Design review of an antibody Fv against the bacterial transcriptional regulator MntR

Target sequence, MntR: MRESGEDYLEAILTLEHEHKAVRLTDIALHLGVTKPSVNRAMKVLQADGYIHQESYGTIELTPKGRLKAAQVFRRHTVLTTFLSSILGVDSETAEAEACRMEHVLSSDTMERLSAFVENSKTQP

Starting heavy and light chains, each numbered sequentially: VH: EVQLVESGGGLVKPGGSLKLSCAASGFTFSSSWMSWVRQTPEKRLELVAHIDDDSSYTYYPDTVKGRFTISRDNAKNTLYLQMSSLKSEDTAMYYCTRLGIRHYDKSYWGQGTTLTVSS VL: DIVMTQSHKFMSTSVGDRVSITCKASQDILIFLAWYQQRPGQSPKLLIYSYFARHTGVPDRFTGSGSGTDFTFTISSVQAEDLAVYYCQQYGKGPYTFGGGTKLEIK

The two are predicted to dock like this:
Amino acid sequence: MRESGEDYLEAILTLEHEHKAVRLTDIALHLGVTKPSVNRAMKVLQADGYIHQESYGTIELTPKGRLKAAQVFRRHTVLTTFLSSILGVDSETAEAEACRMEHVLSSDTMERLSAFVENSKTQP
Amino acid sequence: EVQLVESGGGLVKPGGSLKLSCAASGFTFSSSWMSWVRQTPEKRLELVAHIDDDSSYTYYPDTVKGRFTISRDNAKNTLYLQMSSLKSEDTAMYYCTRLGIRHYDKSYWGQGTTLTVSS
Amino acid sequence: DIVMTQSHKFMSTSVGDRVSITCKASQDILIFLAWYQQRPGQSPKLLIYSYFARHTGVPDRFTGSGSGTDFTFTISSVQAEDLAVYYCQQYGKGPYTFGGGTKLEIK
């Protein structure tokens, strides 16, 4: 999956959590991109099995798409927690830097970081 | 220094009406999705209304749909809950909340305001 | 709506003990689970989000685990100030819904 595809999946999941029917125009507004760009991305994501485009133009995540979007959210949370809670970076900077970092780390690096962050290092 | 301050609670007879207010500060209210959550005397928590940043979407559970109306004034950083046709079951502490998914560590709860519906 | 079930309404423990509180979702909510602490007379306070992540300032003795439908909140060494009701809450699919709460009592 390319980085832009992950951003689209994250946006769709976010919009679903807000109880909105998810349409191309909603995604375009949310990401600050053009509707034709959204349409091209949706065709790729649908071909890859991440979304369905329902009757009346709504977008729905498949189980595969929903799992992938949740993984993107988890990576963001791990990085934000590491930067803010462990390294002491202020929360606004940690958020911005986590967003930039989450697409460039290797899978192995992310899993190691996730294990470090998710496991308590503090003794009971 | 985020603050959510509720007001307008009180004692009301069944069938009555009341409007709650929530003054927000310390965050960008106009871009935040807001909710009212109530806590019953039995200590159960229940979402009773939700509104997006520009009021284009609202949600109500069936228990209050048609009786409660959430609204906001982004110029005043204020969230509202208009309640009508009140029932004894609506007796609760009402919290103004920001419960978001996008910035999960920035969920906020006010101190609450009490509504009692009693004969 | 997704039903969140906390099977124990109350639990009794002693200072220094390890205690775990469980929460089960009626549908798969993936990672989107939060834990709240409500001390007597206070509003709910977020402790954990994304099933594992501690909110700023939350002590390391509070941990969360699980995924999908089964989640656990653990206090590794209970302190006297941990007397509270603990709630789970899902935000994986609207509307947000809460568990019934588990009251932790300290002997």
């Amino acid at each position: 999956m390319r980085e832009s595809g992950e951003d689209y999946l994250e946006a769709i999941l976010t919009l679903e959590h807000e109880h909105k029917a998810v349409r191309l125009t909603d995604i375009a507004l949310h990401l600050g991109v053009t509707k034709p760009s959204v349409n091209r991305a949706m065709k790729v994501l649908q071909a890859d099995g991440y979304i369905h485009q329902e009757s009346y133009g709504t977008i729905e995540l498949t189980p595969k798409g929903r799992l992938k979007a949740a993984q993107v959210f988890r990576r963001h949370t791990v990085l934000t927690t590491f930067l803010s809670s462990i390294l002491g970076v202020d929360s606004e900077t940690a958020e911005a830097e986590a967003c930039r970092m989450e697409h460039v780390l290797s899978s192995d690096t992310m899993e190691r970081l996730s294990a470090f962050v998710e496991n308590s290092k503090t003794q009971p | 220094e985020v603050q959510l301050v509720e007001s307008g609670g009180g004692l009301v007879k069944p069938g009555g009406s009341l409007k709650l207010s929530c003054a927000a500060s310390g965050f960008t209210f106009s871009s935040s999705w807001m909710s009212w959550v109530r806590q019953t005397p039995e200590k159960r928590l229940e979402l009773v209304a939700h509104i997006d940043d520009d009021s284009s979407y609202t949600y109500y559970p069936d228990t209050v749909k048609g009786r409660f109306t959430i609204s906001r004034d982004n110029a005043k950083n204020t969230l509202y809950l208009q309640m009508s046709s009140l029932k004894s079951e609506d007796t609760a502490m009402y919290y103004c909340t920001r419960l978001g998914i996008r910035h999960y560590d920035k969920s906020y709860w006010g101190q609450g305001t009490t509504l009692t519906v009693s004969s | 709506d997704i039903v969140m079930t906390q099977s124990h309404k109350f639990m009794s423990t002693s200072v220094g003990d390890r205690v775990s509180i469980t929460c089960k979702a009626s549908q798969d909510i993936l990672i989107f689970l939060a834990w709240y602490q409500q001390r007597p007379g206070q509003s709910p306070k977020l402790l954990i989000y994304s099933y594992f992540a501690r909110h700023t300032g939350v002590p390391d003795r509070f941990t969360g685990s699980g995924s999908g439908t089964d989640f656990t909140f653990t206090i590794s060494s209970v302190q006297a100030e941990d007397l509270a009701v603990y709630y789970c809450q899902q935000y994986g699919k609207g509307p947000y819904t809460f568990g019934g709460g588990t009251k932790l009592e300290i002997k």

All structures and binding outcomes described here were predicted, and none was measured.

1. Light Tyr49→Gln rendered the binder far less potent in predicted binding. This framework tyrosine had rested against Thr77 on a target helix, and with glutamine no reliable bound arrangement emerged. A flexible amide was apparently a poor replacement for the broad ring. The starting design remained the incumbent.

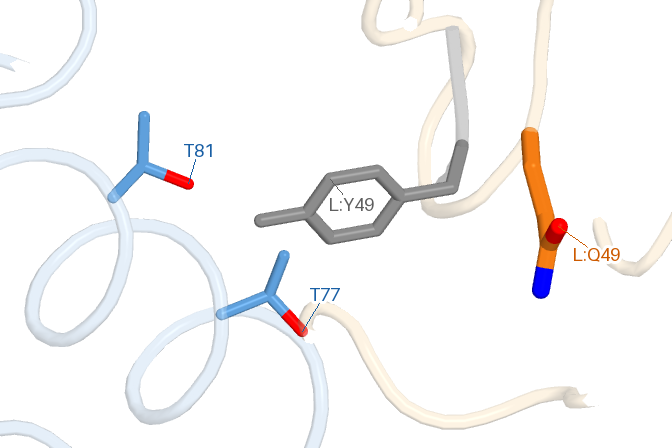
Light Tyr49→Gln near target Thr77 and Thr81, with the old side chain gray, the new one orange and target residues blue. These views use one predicted model apiece and draw its polar contacts as dashes; only those that persist from model to model count as bonds in the text.

2. For the variant combining heavy Asp52→Ser, heavy Arg102→Tyr and light Gly92→Gln, predicted binding persisted essentially unchanged. Heavy Tyr102 lay against target Thr14 and Phe73, whereas the arginine had only grazed His30 and Glu95. Heavy position 52 lost a faint contact with target Lys20. Light position 92 lost its backbone hydrogen bond to target His17, which light Tyr96 now touched. Gains and losses may have cancelled, and the incumbent stayed.

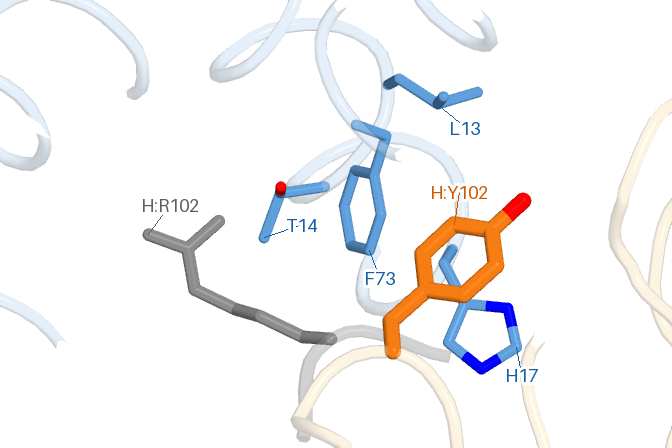
Heavy Arg102→Tyr near target Leu13, Thr14, His17 and Phe73, with the old binder overlaid on the new pose.

3. The bottom line on heavy Trp33→Gly was improved predicted binding. The CDR-H1 tryptophan had leaned on target Glu18, while glycine made no lasting contact. Heavy Asp52, however, gained a hydrogen bond to target His19, so removing the bulky ring may have let neighboring residues settle against that target loop. This variant became the incumbent.

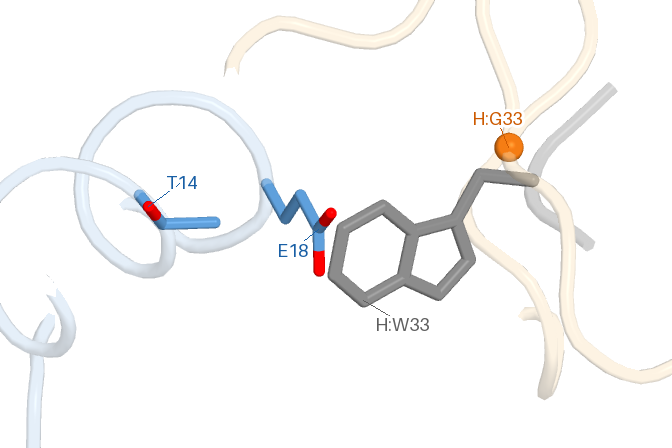
Heavy Trp33→Gly beside target Thr14 and Glu18.

4. Light Gly92→Leu left the modelled binder neither more nor less potent. Leucine preserved the CDR-L3 backbone hydrogen bond to target His17, which did not require glycine, and added contact with target Arg66. Heavy Arg102 also reached target Thr14, but the bond from heavy Asp52 to target His19 disappeared, perhaps offsetting the gains. The substitution was not kept.

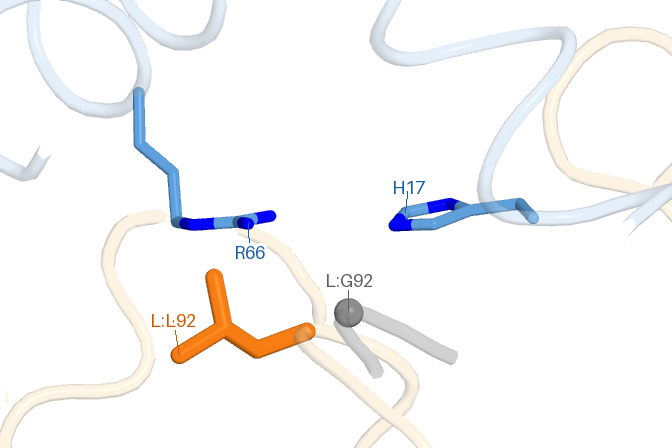
Light Gly92→Leu with target His17 and Arg66.

5. For the light Arg54→Pro variant, binding was predicted to improve. The CDR-L2 arginine had only skimmed target Ser85, Ser120 and Thr122, whereas proline sat against Thr81. Target Lys121 also gained a salt bridge with light Asp60 and a contact with light Thr63. Proline restricts the backbone and may have held this stretch in a favorable shape. The variant became the incumbent.

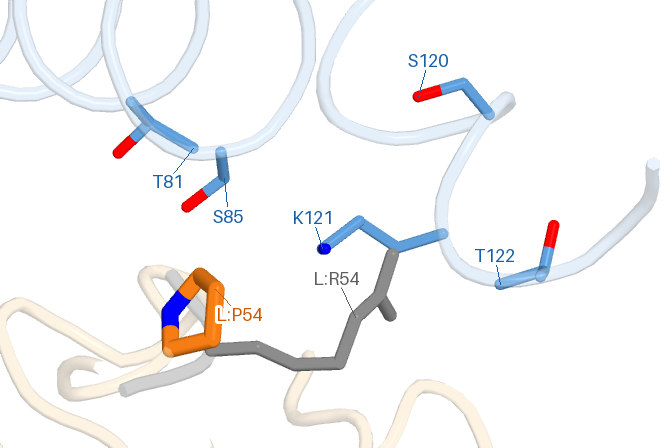
Light Arg54→Pro near target Thr81, Ser85, Ser120, Lys121 and Thr122.

6. The bottom line on light Tyr49→Glu was much poorer predicted binding. The ring that had covered target Thr77 was gone, and the complex could not be modelled with confidence. Burying a carboxylate can be costly, but neutral glutamine had also fared badly, pointing to loss of the ring as the shared cause. The incumbent stood.

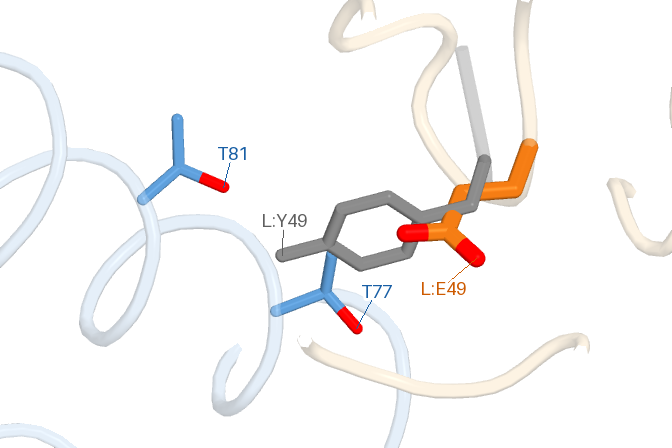
Light Tyr49→Glu beside target Thr77 and Thr81.

7. Heavy Ile101→Thr made the binder neither more nor less potent in the predictions. The CDR-H3 isoleucine had touched target Thr14, His17 and Phe73, and the smaller threonine retained only His17. The lost contacts had no evident cost, suggesting that isoleucine gained little from them. The incumbent was retained.

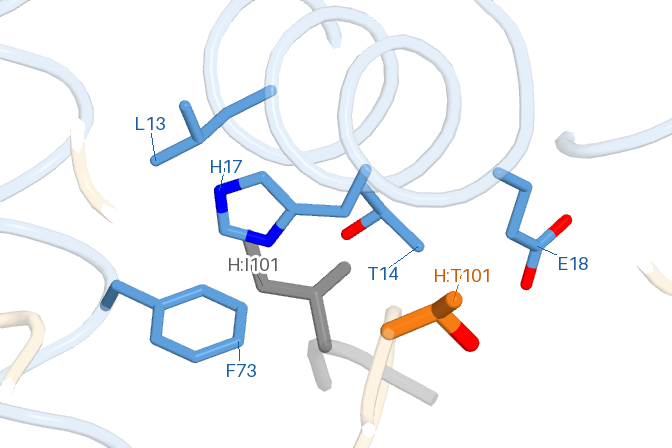
Heavy Ile101→Thr among target Leu13, Thr14, His17, Glu18 and Phe73.

8. For the variant with heavy Tyr57→Arg, light Ile31→Thr and light Tyr49→Gly, predicted binding deteriorated sharply. Heavy Tyr57 had lain along target Glu18, His19 and Lys20, light Ile31 against target Phe73 and Arg74, and light Tyr49 against target Thr77. No dependable complex emerged. Earlier variants made light position 49 a suspect, but the effects could not be separated, and all three substitutions were dropped.

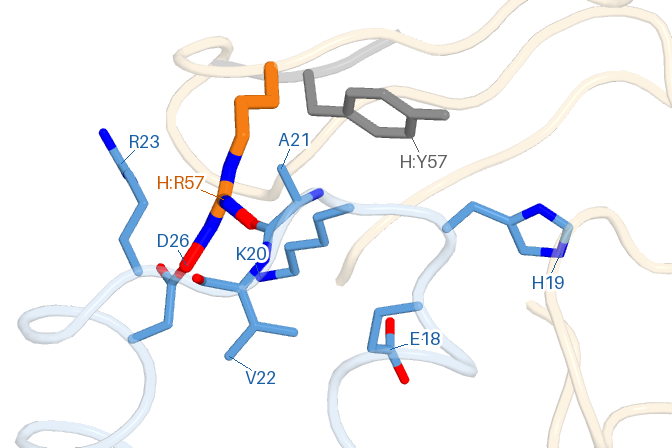
Heavy Tyr57→Arg near target Glu18 through Arg23 and Asp26.

9. The bottom line on light Tyr49→Ser was poorer computed binding. Serine made no stable target contact, light Phe52 slipped off target Thr77, and light Asp60 lost its salt bridge. New polar contacts, including a salt bridge from heavy Asp53 to target Lys20, did not compensate. The tyrosine appeared to help seat the surrounding light-chain surface, and it was kept.

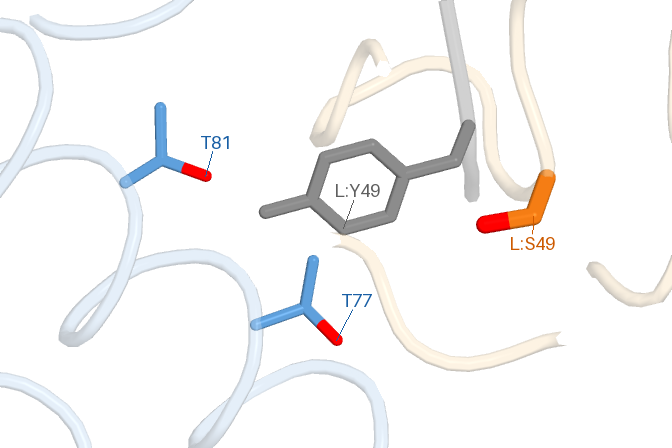
Light Tyr49→Ser with target Thr77 and Thr81.

10. Light Phe52→Leu rendered the binder far less potent, as modelled. The CDR-L2 phenylalanine had covered target Thr77 and Val78, and the leucine variant could not be placed reliably. Since leucine is also hydrophobic, the size and flat shape of the ring probably mattered. The incumbent stayed.

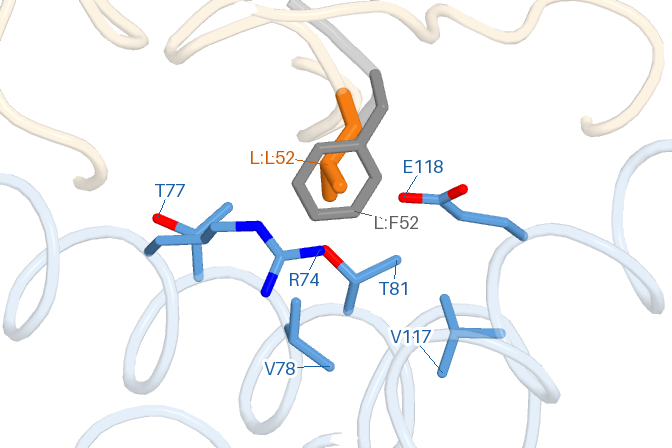
Light Phe52→Leu near target Arg74, Thr77, Val78, Thr81, Val117 and Glu118.

11. For the heavy Ile101→Phe variant, predicted binding improved. Phenylalanine kept the contacts with target Thr14, His17 and Phe73 and extended to Leu13, although light Leu30 lost touch with target Leu67. The larger ring seemed to fill this patch between helices more fully than isoleucine or threonine had. This variant became the incumbent.

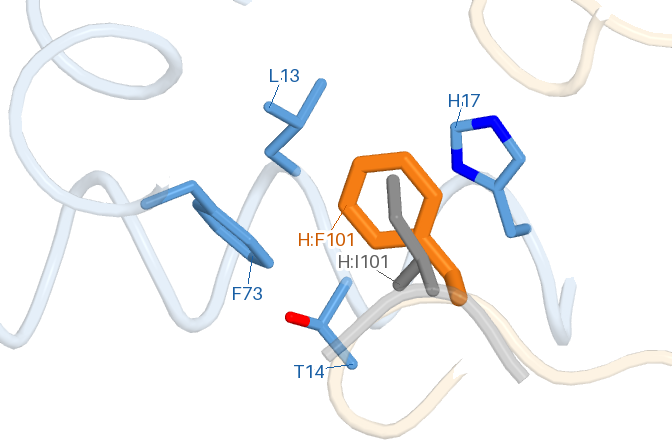
Heavy Ile101→Phe among target Leu13, Thr14, His17 and Phe73.

12. The bottom line on heavy Phe101→His was poorer predicted binding. Histidine left the patch formed by target Leu13, Thr14, His17 and Phe73 and hydrogen-bonded to Glu18, while light Phe32 and Tyr91 picked up target His17. The polar ring apparently preferred a polar partner, so aromatic character alone seemed insufficient. Phenylalanine was retained.

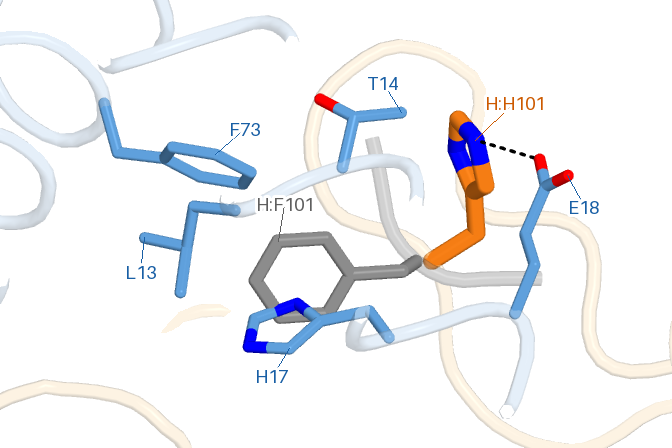
Heavy Phe101→His with target Leu13, Thr14, His17, Glu18 and Phe73.

13. Light Leu30→Ser made the binder less potent in the predictions. The CDR-L1 leucine had nestled against target Arg66 and Ala70, whereas serine only brushed Ala70. A short polar side chain probably could not cover the alanine methyl group and the hydrocarbon stem of the arginine. The incumbent stood.

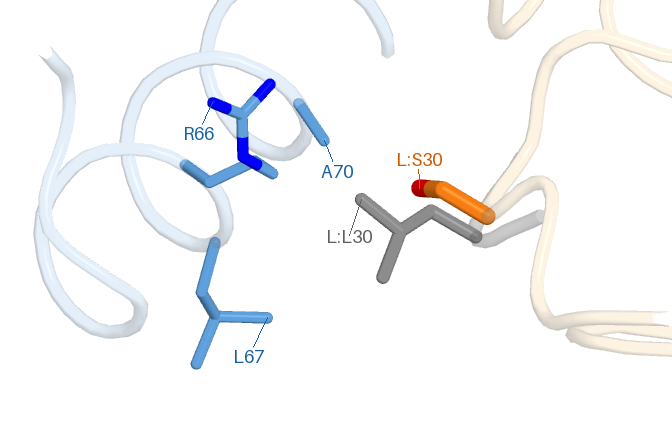
Light Leu30→Ser beside target Arg66, Leu67 and Ala70.

14. For the heavy His103→Asn variant, computed binding remained about the same. The CDR-H3 histidine had made only glancing contact with target Glu95, and asparagine made none that persisted, so there was probably little to lose. The substitution was not carried forward.

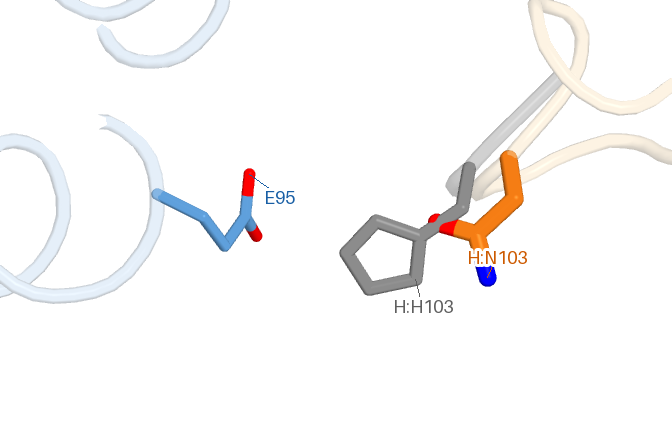
Heavy His103→Asn near target Glu95.

15. The bottom line on light Ser50→Pro was far poorer predicted binding. Serine had sat against target Thr77, and proline yielded no trustworthy binding mode. Proline lacks a backbone amide hydrogen and may have distorted CDR-L2 between light Tyr49 and Phe52, both already sensitive to substitution. The incumbent was unchanged.

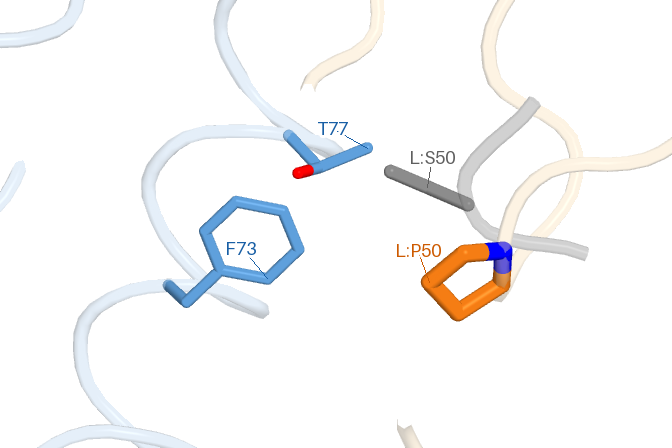
Light Ser50→Pro with target Phe73 and Thr77.

16. Together, heavy Asp52→Ser, light Ser50→Ala and light Lys93→Arg rendered the binder more potent in predicted binding. Heavy position 52 remained marginal near target Glu18, and light Ala50 kept the contact with target Thr77 without a hydroxyl. Light Lys93 had grazed target His17, whereas arginine lay against target Arg66 despite their like charges. These contacts did not clearly explain the gain, and no single substitution could be credited. All three entered the incumbent.

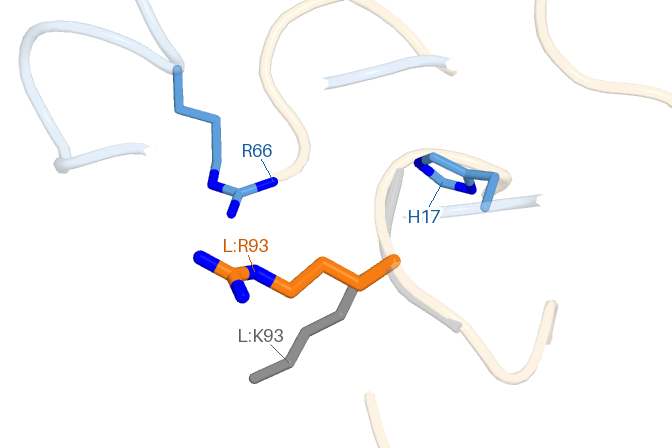
Light Lys93→Arg beside target His17 and Arg66.

17. For the variant with light Ile31→Met, Phe32→Tyr and Tyr96→Lys, predicted binding deteriorated greatly. Light Met31 preserved contact with target Phe73 and Arg74, but light Tyr32 lost target Leu13, and light Lys96 gave up both the hydrogen bond and the packing with target His17. Light Leu30 and Tyr49 also lost contacts, suggesting a wider shift that could not be traced to one substitution. The incumbent stayed.

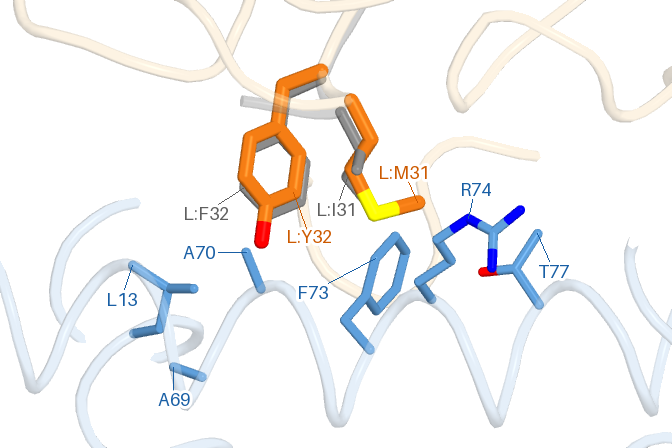
Light Phe32→Tyr and Ile31→Met near target Leu13, Ala69, Ala70, Phe73, Arg74 and Thr77.

The best design overall was variant 16, which had a confidently modelled interface and far better predicted binding than the start. It carried heavy Trp33→Gly, Asp52→Ser and Ile101→Phe, with light Ser50→Ala, Arg54→Pro and Lys93→Arg.

Final sequences: VH: EVQLVESGGGLVKPGGSLKLSCAASGFTFSSSGMSWVRQTPEKRLELVAHISDDSSYTYYPDTVKGRFTISRDNAKNTLYLQMSSLKSEDTAMYYCTRLGFRHYDKSYWGQGTTLTVSS VL: DIVMTQSHKFMSTSVGDRVSITCKASQDILIFLAWYQQRPGQSPKLLIYAYFAPHTGVPDRFTGSGSGTDFTFTISSVQAEDLAVYYCQQYGRGPYTFGGGTKLEIK

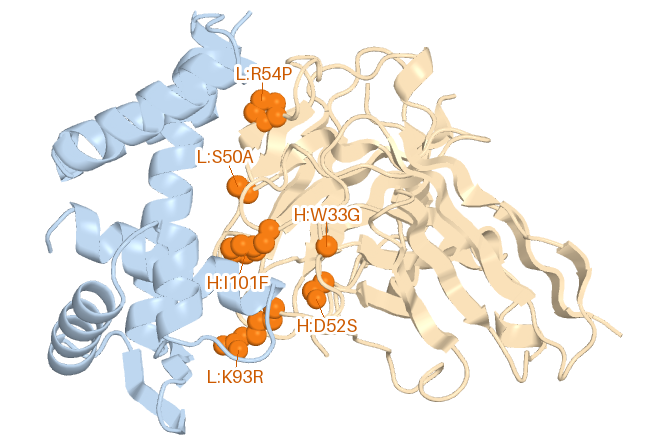
The final complex, with MntR pale blue, the binder pale orange and side chains that differ from the start as orange spheres.

The predictions favored aromatic and nonpolar side chains laid against the MntR helices. The clearest preferences were for light Tyr49 and Phe52 around target Thr77 and Val78, a large nonpolar ring at heavy 101 against target Leu13, Thr14, His17 and Phe73, and leucine at light 30 beside target Arg66 and Ala70. They also favored glycine over tryptophan at heavy 33, and proline at light 54, which came with a salt bridge from light Asp60 to target Lys121. Light Ile31, Phe32 and Tyr96 looked worth preserving, although they were changed only in combinations.

The predictions disfavored smaller or charged replacements for light Tyr49, leucine at light 52, serine at light 30, histidine at heavy 101, and proline at light 50, where serine and alanine both fitted. Light 92 and heavy 103 tolerated the substitutions tried. New hydrogen bonds and salt bridges did not make up for lost ring packing at light 49 or heavy 101.